# Substitutions in a minibinder against a NadR/Ttd14 AAA domain protein

The binding site on this target, a NadR/Ttd14 AAA domain-containing protein from Flavobacteriaceae, mixes exposed aromatic and aliphatic groups with charged side chains and open backbone. A binder has to cover the greasy parts without leaving polar groups buried and unpaired. All structures and outcomes here were computed, and experiments might show otherwise.

Target sequence: MHNLPKKYVITGAPGTGKTTLINLLKDTIPCMDEVSRRVIINEQENNSNGMPWEDINRFTELVFKLTSKELLNISTQICDRSLLDLEAYLTVANKPTPKYLQEFPYKEVYHKKVFFAPTWFDIYCKDAQRLQEFEYCLTLEKALLAQYIKKGFEIIMLPKTSASIRKKLILETIV

Starting binder, 65 residues: MISFKSIYNSYNPMQQMIFLIALRRFRRLLRRSGLSLSDDDELDEEVVRSLQKVLRKTMFDFFTS

In silico complex, binder last:
Amino acid sequence: MHNLPKKYVITGAPGTGKTTLINLLKDTIPCMDEVSRRVIINEQENNSNGMPWEDINRFTELVFKLTSKELLNISTQICDRSLLDLEAYLTVANKPTPKYLQEFPYKEVYHKKVFFAPTWFDIYCKDAQRLQEFEYCLTLEKALLAQYIKKGFEIIMLPKTSASIRKKLILETIV
Amino acid sequence: MISFKSIYNSYNPMQQMIFLIALRRFRRLLRRSGLSLSDDDELDEEVVRSLQKVLRKTMFDFFTS
């Protein structure tokens, strides 16, 4: 294991403004993207089954390998999600955590403070389709929070506000 | 026999939640085509392929955002 500077994590359920925030932060500070999209696209192009809805164990291993490689970049200060998010996904899918995640040194790699983008009820209150999406996001949010708390991380809940204000808070915190 | 219910029951809890979202989207598409299928109705291959497209897009959106 390399002794790299600890990296901050920004995480949260889908639809929480995280992507907009990460894109805004990249103008100022080195960020690492989550790799899930690349993994899914590559598996589909190769007619392979490593998508989380087909083979979550293969998906998890592919994401783990690629993320672990990219975590070696000493310049990266902020990660869009962490490997601990994979444990949350497995929990929601009712699947066991593999040994390589059980043994991963989260506290040596990631900074103890984790920025969390909360799910916004106001976004989802329009109709039944939106309410189903909200329920899924809440389930994932709870699983994410439970994993980070269980591992001893300090959760900093981002305010439900503009990406610009969120960015300012994050940059002031990581000084 | 393949039905909405049998597909749902074959999934784990995470897949089930996303499937319900995808199914509601798919039913809106069916209604625009004049079709209404119940949870227990047998699905033909064309309907299954169409559902799979909606499901894959829905899951992709949730896992890549």

The binder met the target mainly through its second and third helices. Each trial made substitutions in the parent, the best binder up to that point.

## Trial 1: M17Y and F60L

Met17, in helix 2, lay against the target's Tyr136 and Thr139, while Phe60, in helix 3, covered its Arg37, Ile40 and Ile41. Introducing M17Y and F60L was predicted to lower binding. The variant could not be placed reliably, so crowding by tyrosine and lost coverage by leucine were both only possibilities.

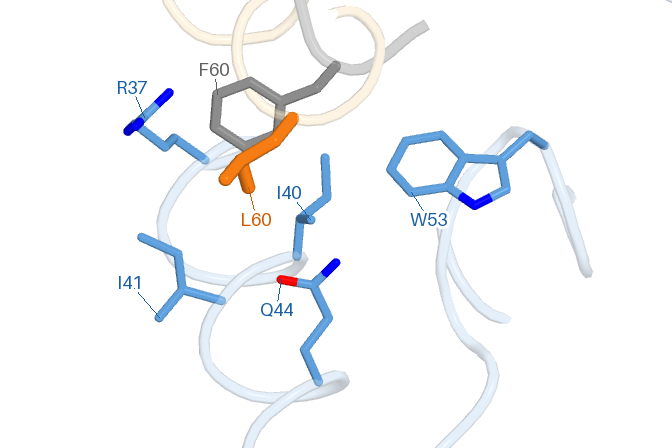
F60L beside target Arg37, Ile40 and Ile41, with the old side chain gray, the new one orange and target residues blue. Dashes in these pictures mark polar contacts in a single prediction; the text goes by what most predictions agree on, which may be fewer bonds.

## Trial 2: P13V and L20I

In helix 2, Pro13 rested on the target's Asn94 and Leu20 grazed its Gln132. The pair came out as probably looser than the parent, with an uncertain binding position. Both new residues branch at the beta carbon, which helices tend to disfavor, but their effects were not separated.

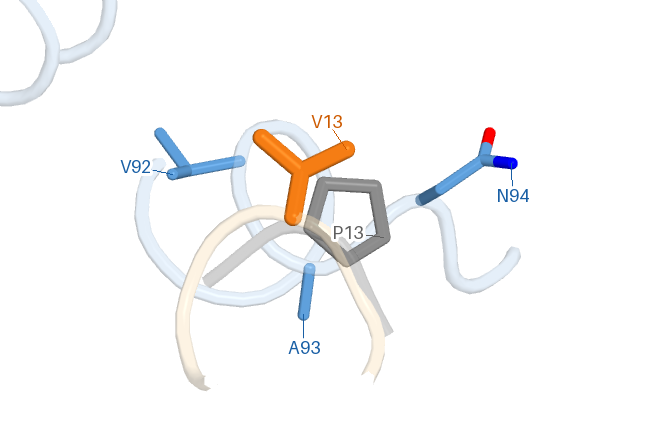
P13V with target Val92, Ala93 and Asn94.

## Trial 3: Q15Y

Gln15, in helix 2, hydrogen-bonded to the backbone of the target's Trp53. Tyrosine here lowered predicted affinity. No dependable bound structure emerged, though the long, rigid ring may have been hard to fit beside this target loop.

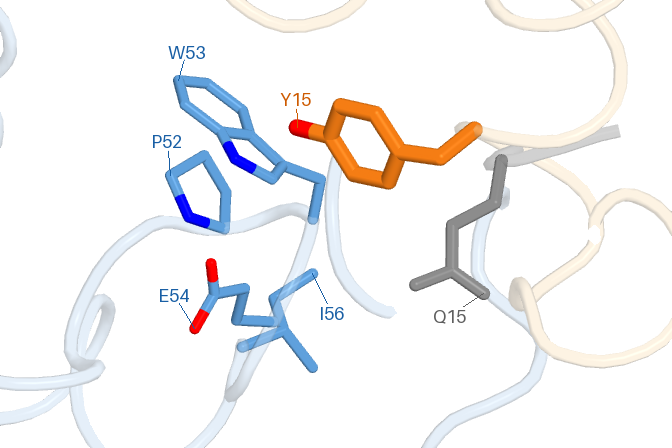
Q15Y with target Pro52, Trp53, Glu54 and Ile56.

## Trial 4: N12E

Asn12, in the loop before helix 2, touched the target's Ala93. The calculations placed N12E below the parent and left its position in doubt. Asparagine often caps the start of a helix, and glutamate may have done this less well while bringing charge to a nonpolar contact.

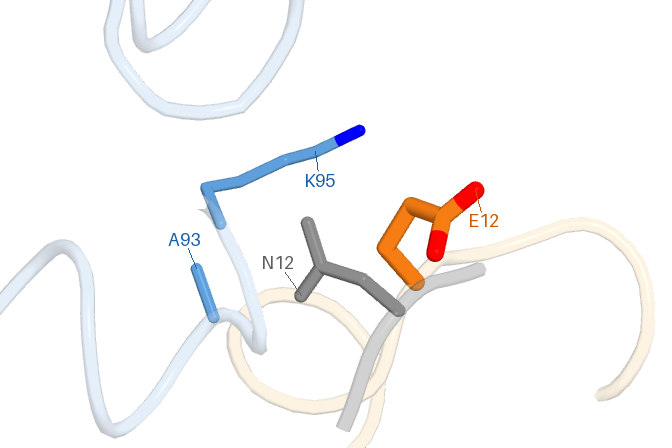
N12E with target Ala93 and Lys95.

## Trial 5: I21K

Ile21, in helix 2, packed against the target's Gln132 and Glu133, and its backbone hydrogen-bonded to Gln129. Introducing lysine was expected to leave binding about the same. Lys21 and the binder's Arg24 both gained salt bridges to Glu133, but their hydrogen bonds to Gln129 and Gln132, respectively, were absent, and Ile18 left target Tyr136. The gains and losses appeared to cancel.

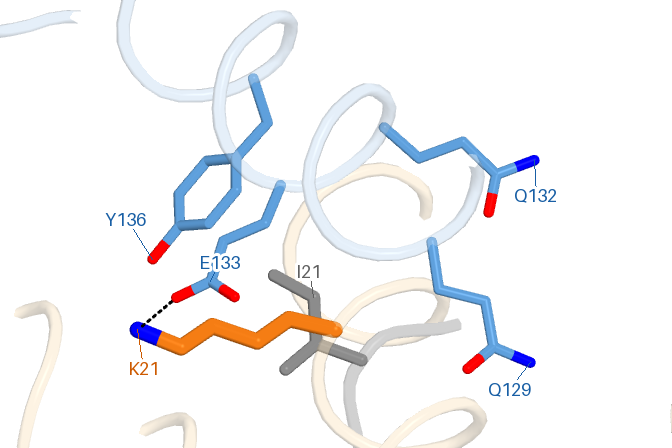
I21K with target Gln129, Gln132, Glu133 and Tyr136.

## Trial 6: M14L and L20N

Met14, in helix 2, sat among the target's Tyr89, Val92 and Ala93, with a backbone hydrogen bond to Val92. Leu20 only brushed target Gln132. The pair was probably tighter than the parent and was carried forward.

Leu14 lost the hydrogen bond but kept the packing and reached target Tyr136, while Asn20 stayed peripheral. Leucine may have filled this hydrophobic patch better than flexible methionine, although neither substitution was tested alone.

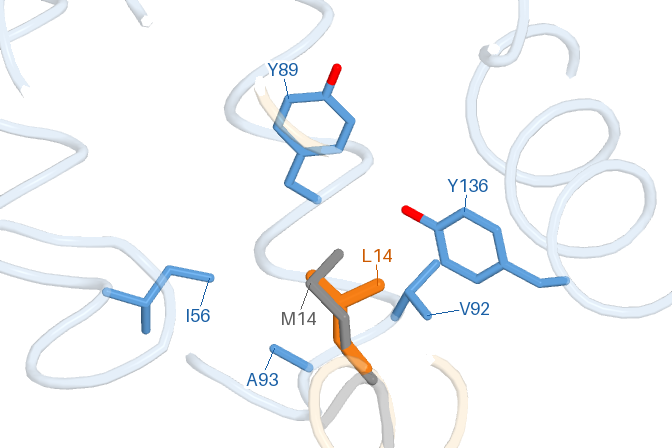
M14L with target Ile56, Tyr89, Val92, Ala93 and Tyr136.

## Trial 7: L14I and F63L

Leu14 spanned the target's Tyr89, Val92, Ala93 and Tyr136, and Phe63, in helix 3, lay on its Pro52. Together these substitutions sharply lowered predicted affinity, and no reliable complex was obtained. Both kept hydrophobic character, suggesting that shape mattered at one or both positions.

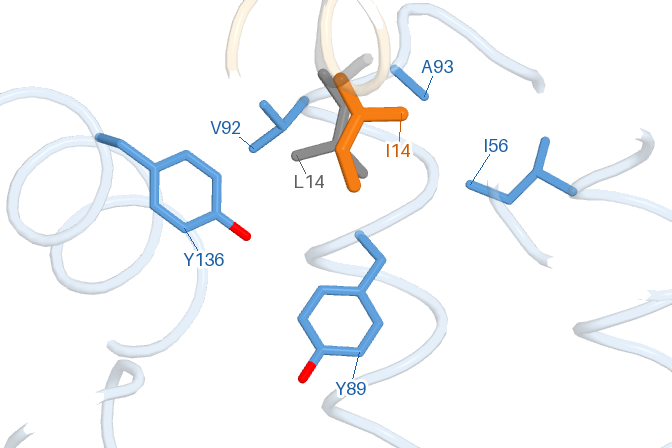
L14I laid onto the parent's pose, with target Ile56, Tyr89, Val92, Ala93 and Tyr136.

## Trial 8: Q15I

In this parent, Gln15 hydrogen-bonded to the backbone of the target's Pro52 and Trp53. Modelling placed Q15I above the parent, and it was kept. Ile15 traded the hydrogen bonds for packing on Trp53, which the binder's Phe60 stopped touching. Given the earlier tyrosine result, the tryptophan seemed to suit a compact aliphatic partner here better than an amide or a large ring.

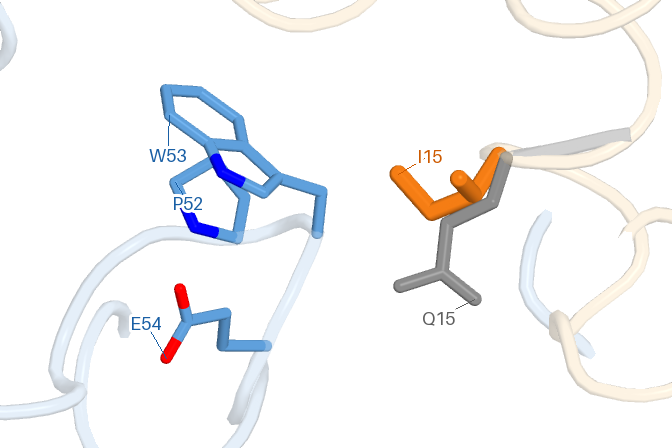
Q15I with target Pro52, Trp53 and Glu54.

## Trial 9: R56P

Arg56, in helix 3, had no consistent contact with the target. Introducing proline was predicted to weaken binding greatly. Pro56 only skimmed target Trp53, and Leu14 lost target Tyr136. Proline cannot donate a backbone hydrogen bond, so it probably distorted the helix that presented Phe60 and Phe63.

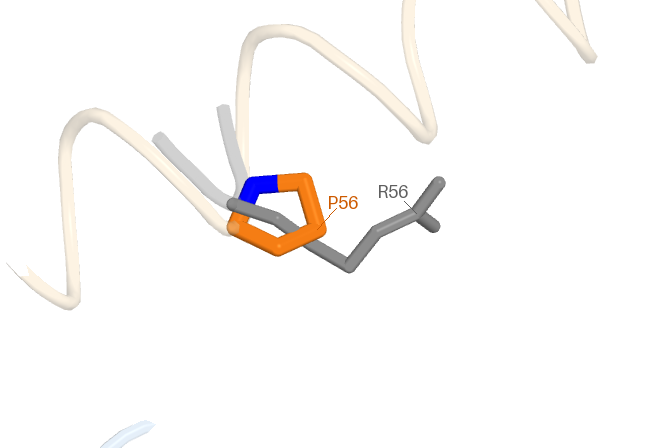
R56P, with no target residue close enough to be drawn.

## Trial 10: F62Q

Phe62, in helix 3, leaned on the target's Tyr136. F62Q was probably indistinguishable from the parent, which was retained. Gln62 still packed on Tyr136, although Leu14 no longer did, and Arg24 moved its hydrogen bond from target Gln132 to the backbone of Gln129. An aromatic ring was apparently not essential at position 62.

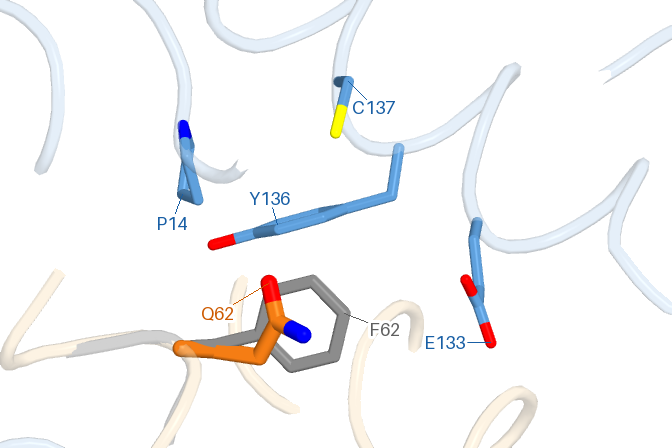
F62Q with target Pro14, Glu133, Tyr136 and Cys137.

## Trial 11: P13V

Pro13 now contacted both Ala93 and Asn94 of the target. Valine on its own cut predicted affinity steeply. Val13 made only glancing contact with target Val92 and Ala93, and Ile21 lost target Tyr136. Proline suits the first turn of a helix, and its ring probably held this end snugly against the target.

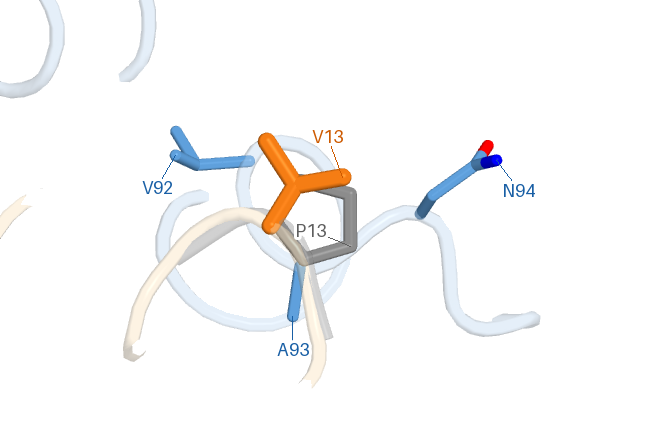
P13V with target Val92, Ala93 and Asn94.

## Trial 12: M59Y and F62H

In helix 3, Met59 packed on the target's Trp53 and Phe62 on its Tyr136. The pair fell below the parent in computed binding. His62 kept Tyr136, and Tyr59 spread across target Ile40, Pro52 and Trp53, while the binder's Phe63 lost Pro52 and Trp53. Tyrosine may have displaced a better-fitting neighbor, though histidine could also have contributed.

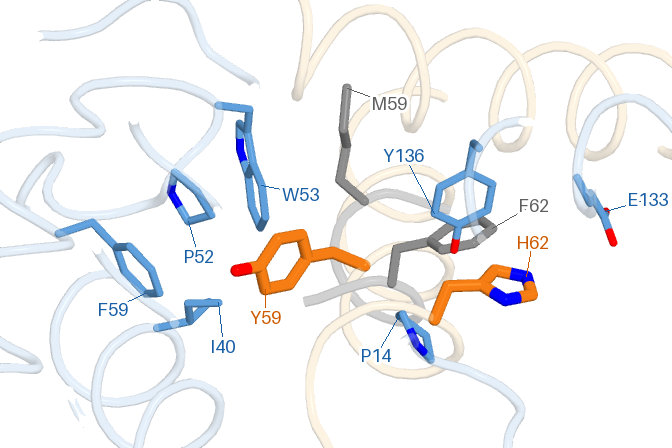
M59Y and F62H with target Pro14, Ile40, Pro52, Trp53, Phe59, Glu133 and Tyr136.

## Trial 13: N20H and I21L

Asn20 was at the fringe of the target's Gln132. Ile21 packed on target Gln132, Glu133 and Tyr136 and kept its backbone bond to Gln129. Introducing both substitutions was expected to reduce binding.

His20 and Leu21 both touched Tyr136, but Leu14, Ile18 and Phe62 all lost it, and the Gln129 bond disappeared. The pair may have disrupted a better arrangement around that tyrosine.

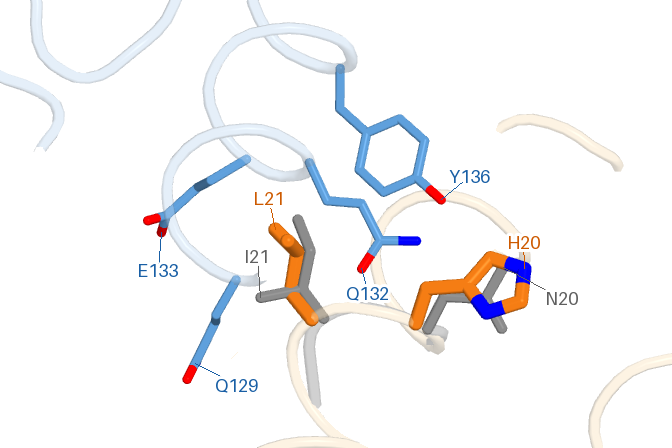
N20H and I21L with target Gln129, Gln132, Glu133 and Tyr136.

## Trial 14: M17P and R24A

Met17 contacted the target's Tyr136 and Thr139, and Arg24, further along helix 2, packed on its Gln129 and hydrogen-bonded to Gln132. The variant probably bound about as well as the parent and was not kept.

Pro17 retained Tyr136, Ala24 scarcely reached Gln132, and Leu14 traded its packing on target Tyr89 and Tyr136 for a backbone hydrogen bond to Tyr136. The contacts did not explain why a helical proline and the lost arginine cost so little.

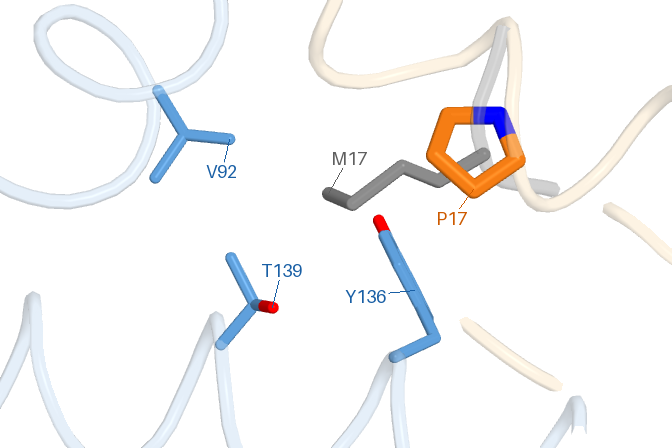
M17P with target Val92, Tyr136 and Thr139.

## Trial 15: M59A

Met59 rested on the target's Trp53. Alanine here raised predicted affinity, and the variant became the parent. Ala59 still touched Trp53, and the binder's Arg56 and Phe60 now packed on it too, although Phe63 let go. A small, helix-favoring residue probably let helix 3 settle around the tryptophan, consistent with the poorer result for the pair containing Tyr59.

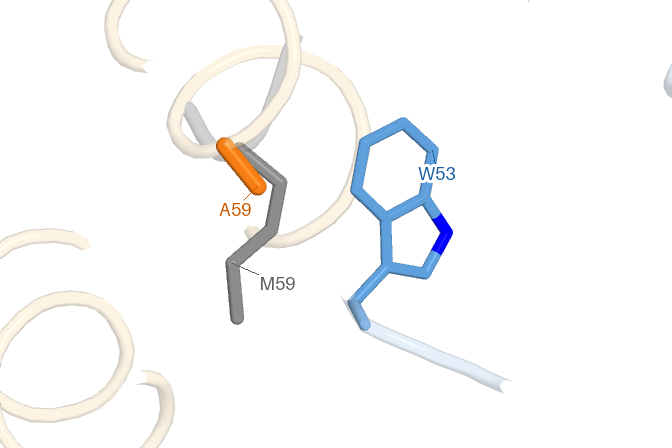
M59A with target Trp53.

## Trial 16: F63Y

Phe63 lay against the target's Pro52 and Tyr89. The prediction put F63Y below the parent. Tyr63 kept both contacts and added target Phe59, so lost packing was not the evident cause. Its hydroxyl may have been buried among hydrophobic groups without a hydrogen-bond partner.

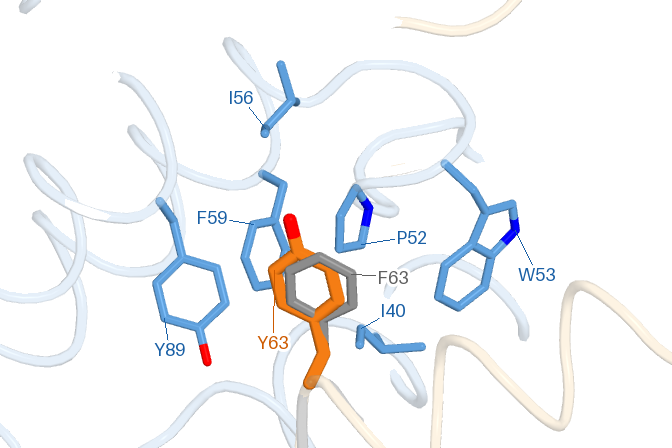
F63Y with target Ile40, Pro52, Trp53, Ile56, Phe59 and Tyr89.

## Trial 17: P13T and L14F

Pro13 touched the target's Ala93 and Asn94, and Leu14 its Tyr89, Val92, Ala93 and Tyr136. Introducing P13T and L14F was predicted to lower binding by a wide margin.

Both positions kept their partners, and Thr13 added hydrogen bonds to the target backbone from Val92 to Asn94, while Phe63 shifted from target Tyr89 to Phe59. The contacts alone did not account for the drop. Losing the proline, as in trial 11, or crowding by Phe14 could have caused it.

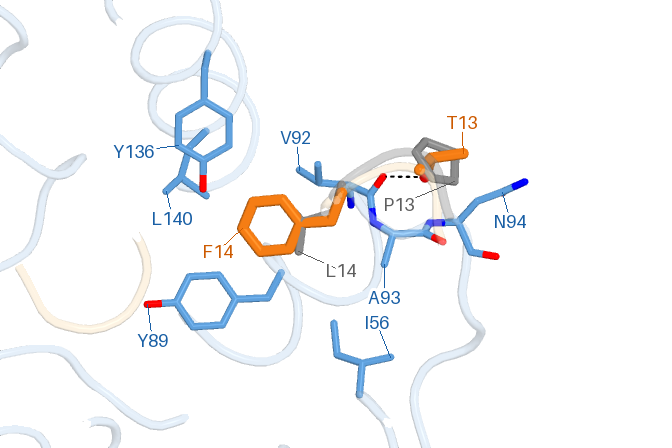
P13T and L14F with target Ile56, Tyr89, Val92, Ala93, Asn94, Tyr136 and Leu140.

## Trial 18: I18R and F63L

Ile18, in helix 2, packed on the target's Tyr136, and Phe63 on its Pro52 and Tyr89. The pair was probably far looser than the parent, and its placement was unresolved. Arginine may have buried a charge, or leucine may have underfilled the space left by the ring. F63L also appeared in trial 7 but was never isolated.

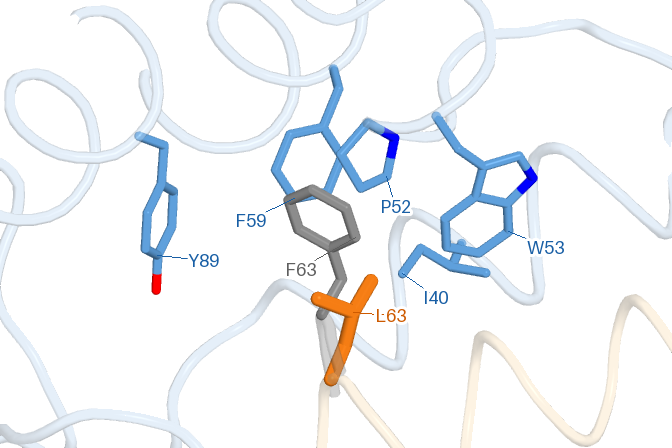
F63L with target Ile40, Pro52, Trp53, Phe59 and Tyr89.

## The final design and what the target favored

The best design came from trial 15 and carried M14L, Q15I, L20N and M59A. It was predicted to bind far better than the starting binder, with a confidently modelled interface.

Final binder: MISFKSIYNSYNPLIQMIFNIALRRFRRLLRRSGLSLSDDDELDEEVVRSLQKVLRKTAFDFFTS

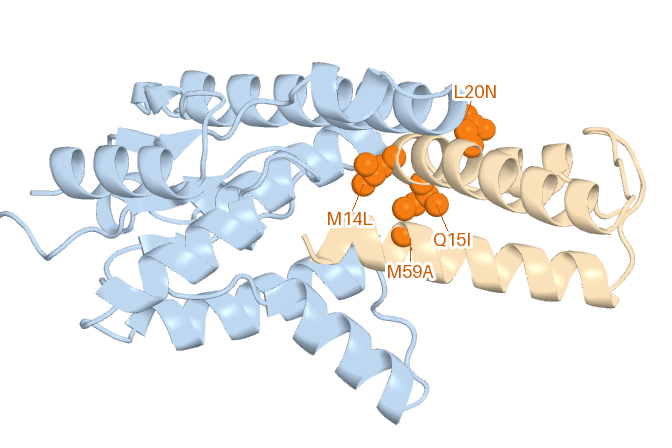
The whole final complex, with the target pale blue, the binder pale orange and the side chains that differ from the start as orange spheres.

The predictions favored closely fitted nonpolar side chains around the target's Trp53, Tyr89 and Tyr136. At the start of helix 2, they favored Asn12, Pro13 and Leu14 against target Val92 to Asn94, although leucine's gain came together with Asn20. Around Trp53, they favored a compact aliphatic residue at binder position 15 and a small one at 59. Phenylalanine was preferred to tyrosine at 63. Met17, Ile18 and Phe60 supplied further packing, but were changed only in pairs.

The polar edge appeared more forgiving. The binder's Arg24 and Arg25 paired with target Gln132 and Glu133, and Thr64 and Ser65 with Arg37 and Arg81, though of these only Arg24 was varied. Lysine at 21 and glutamine at 62 were tolerated without predicted gain.

The predictions argued against replacing Pro13, putting glutamate at 12 or proline at 56, and placing tyrosine at 15, 63 or possibly 59. They favored side chains that fit the space and preserved the helices over those that merely added contacts.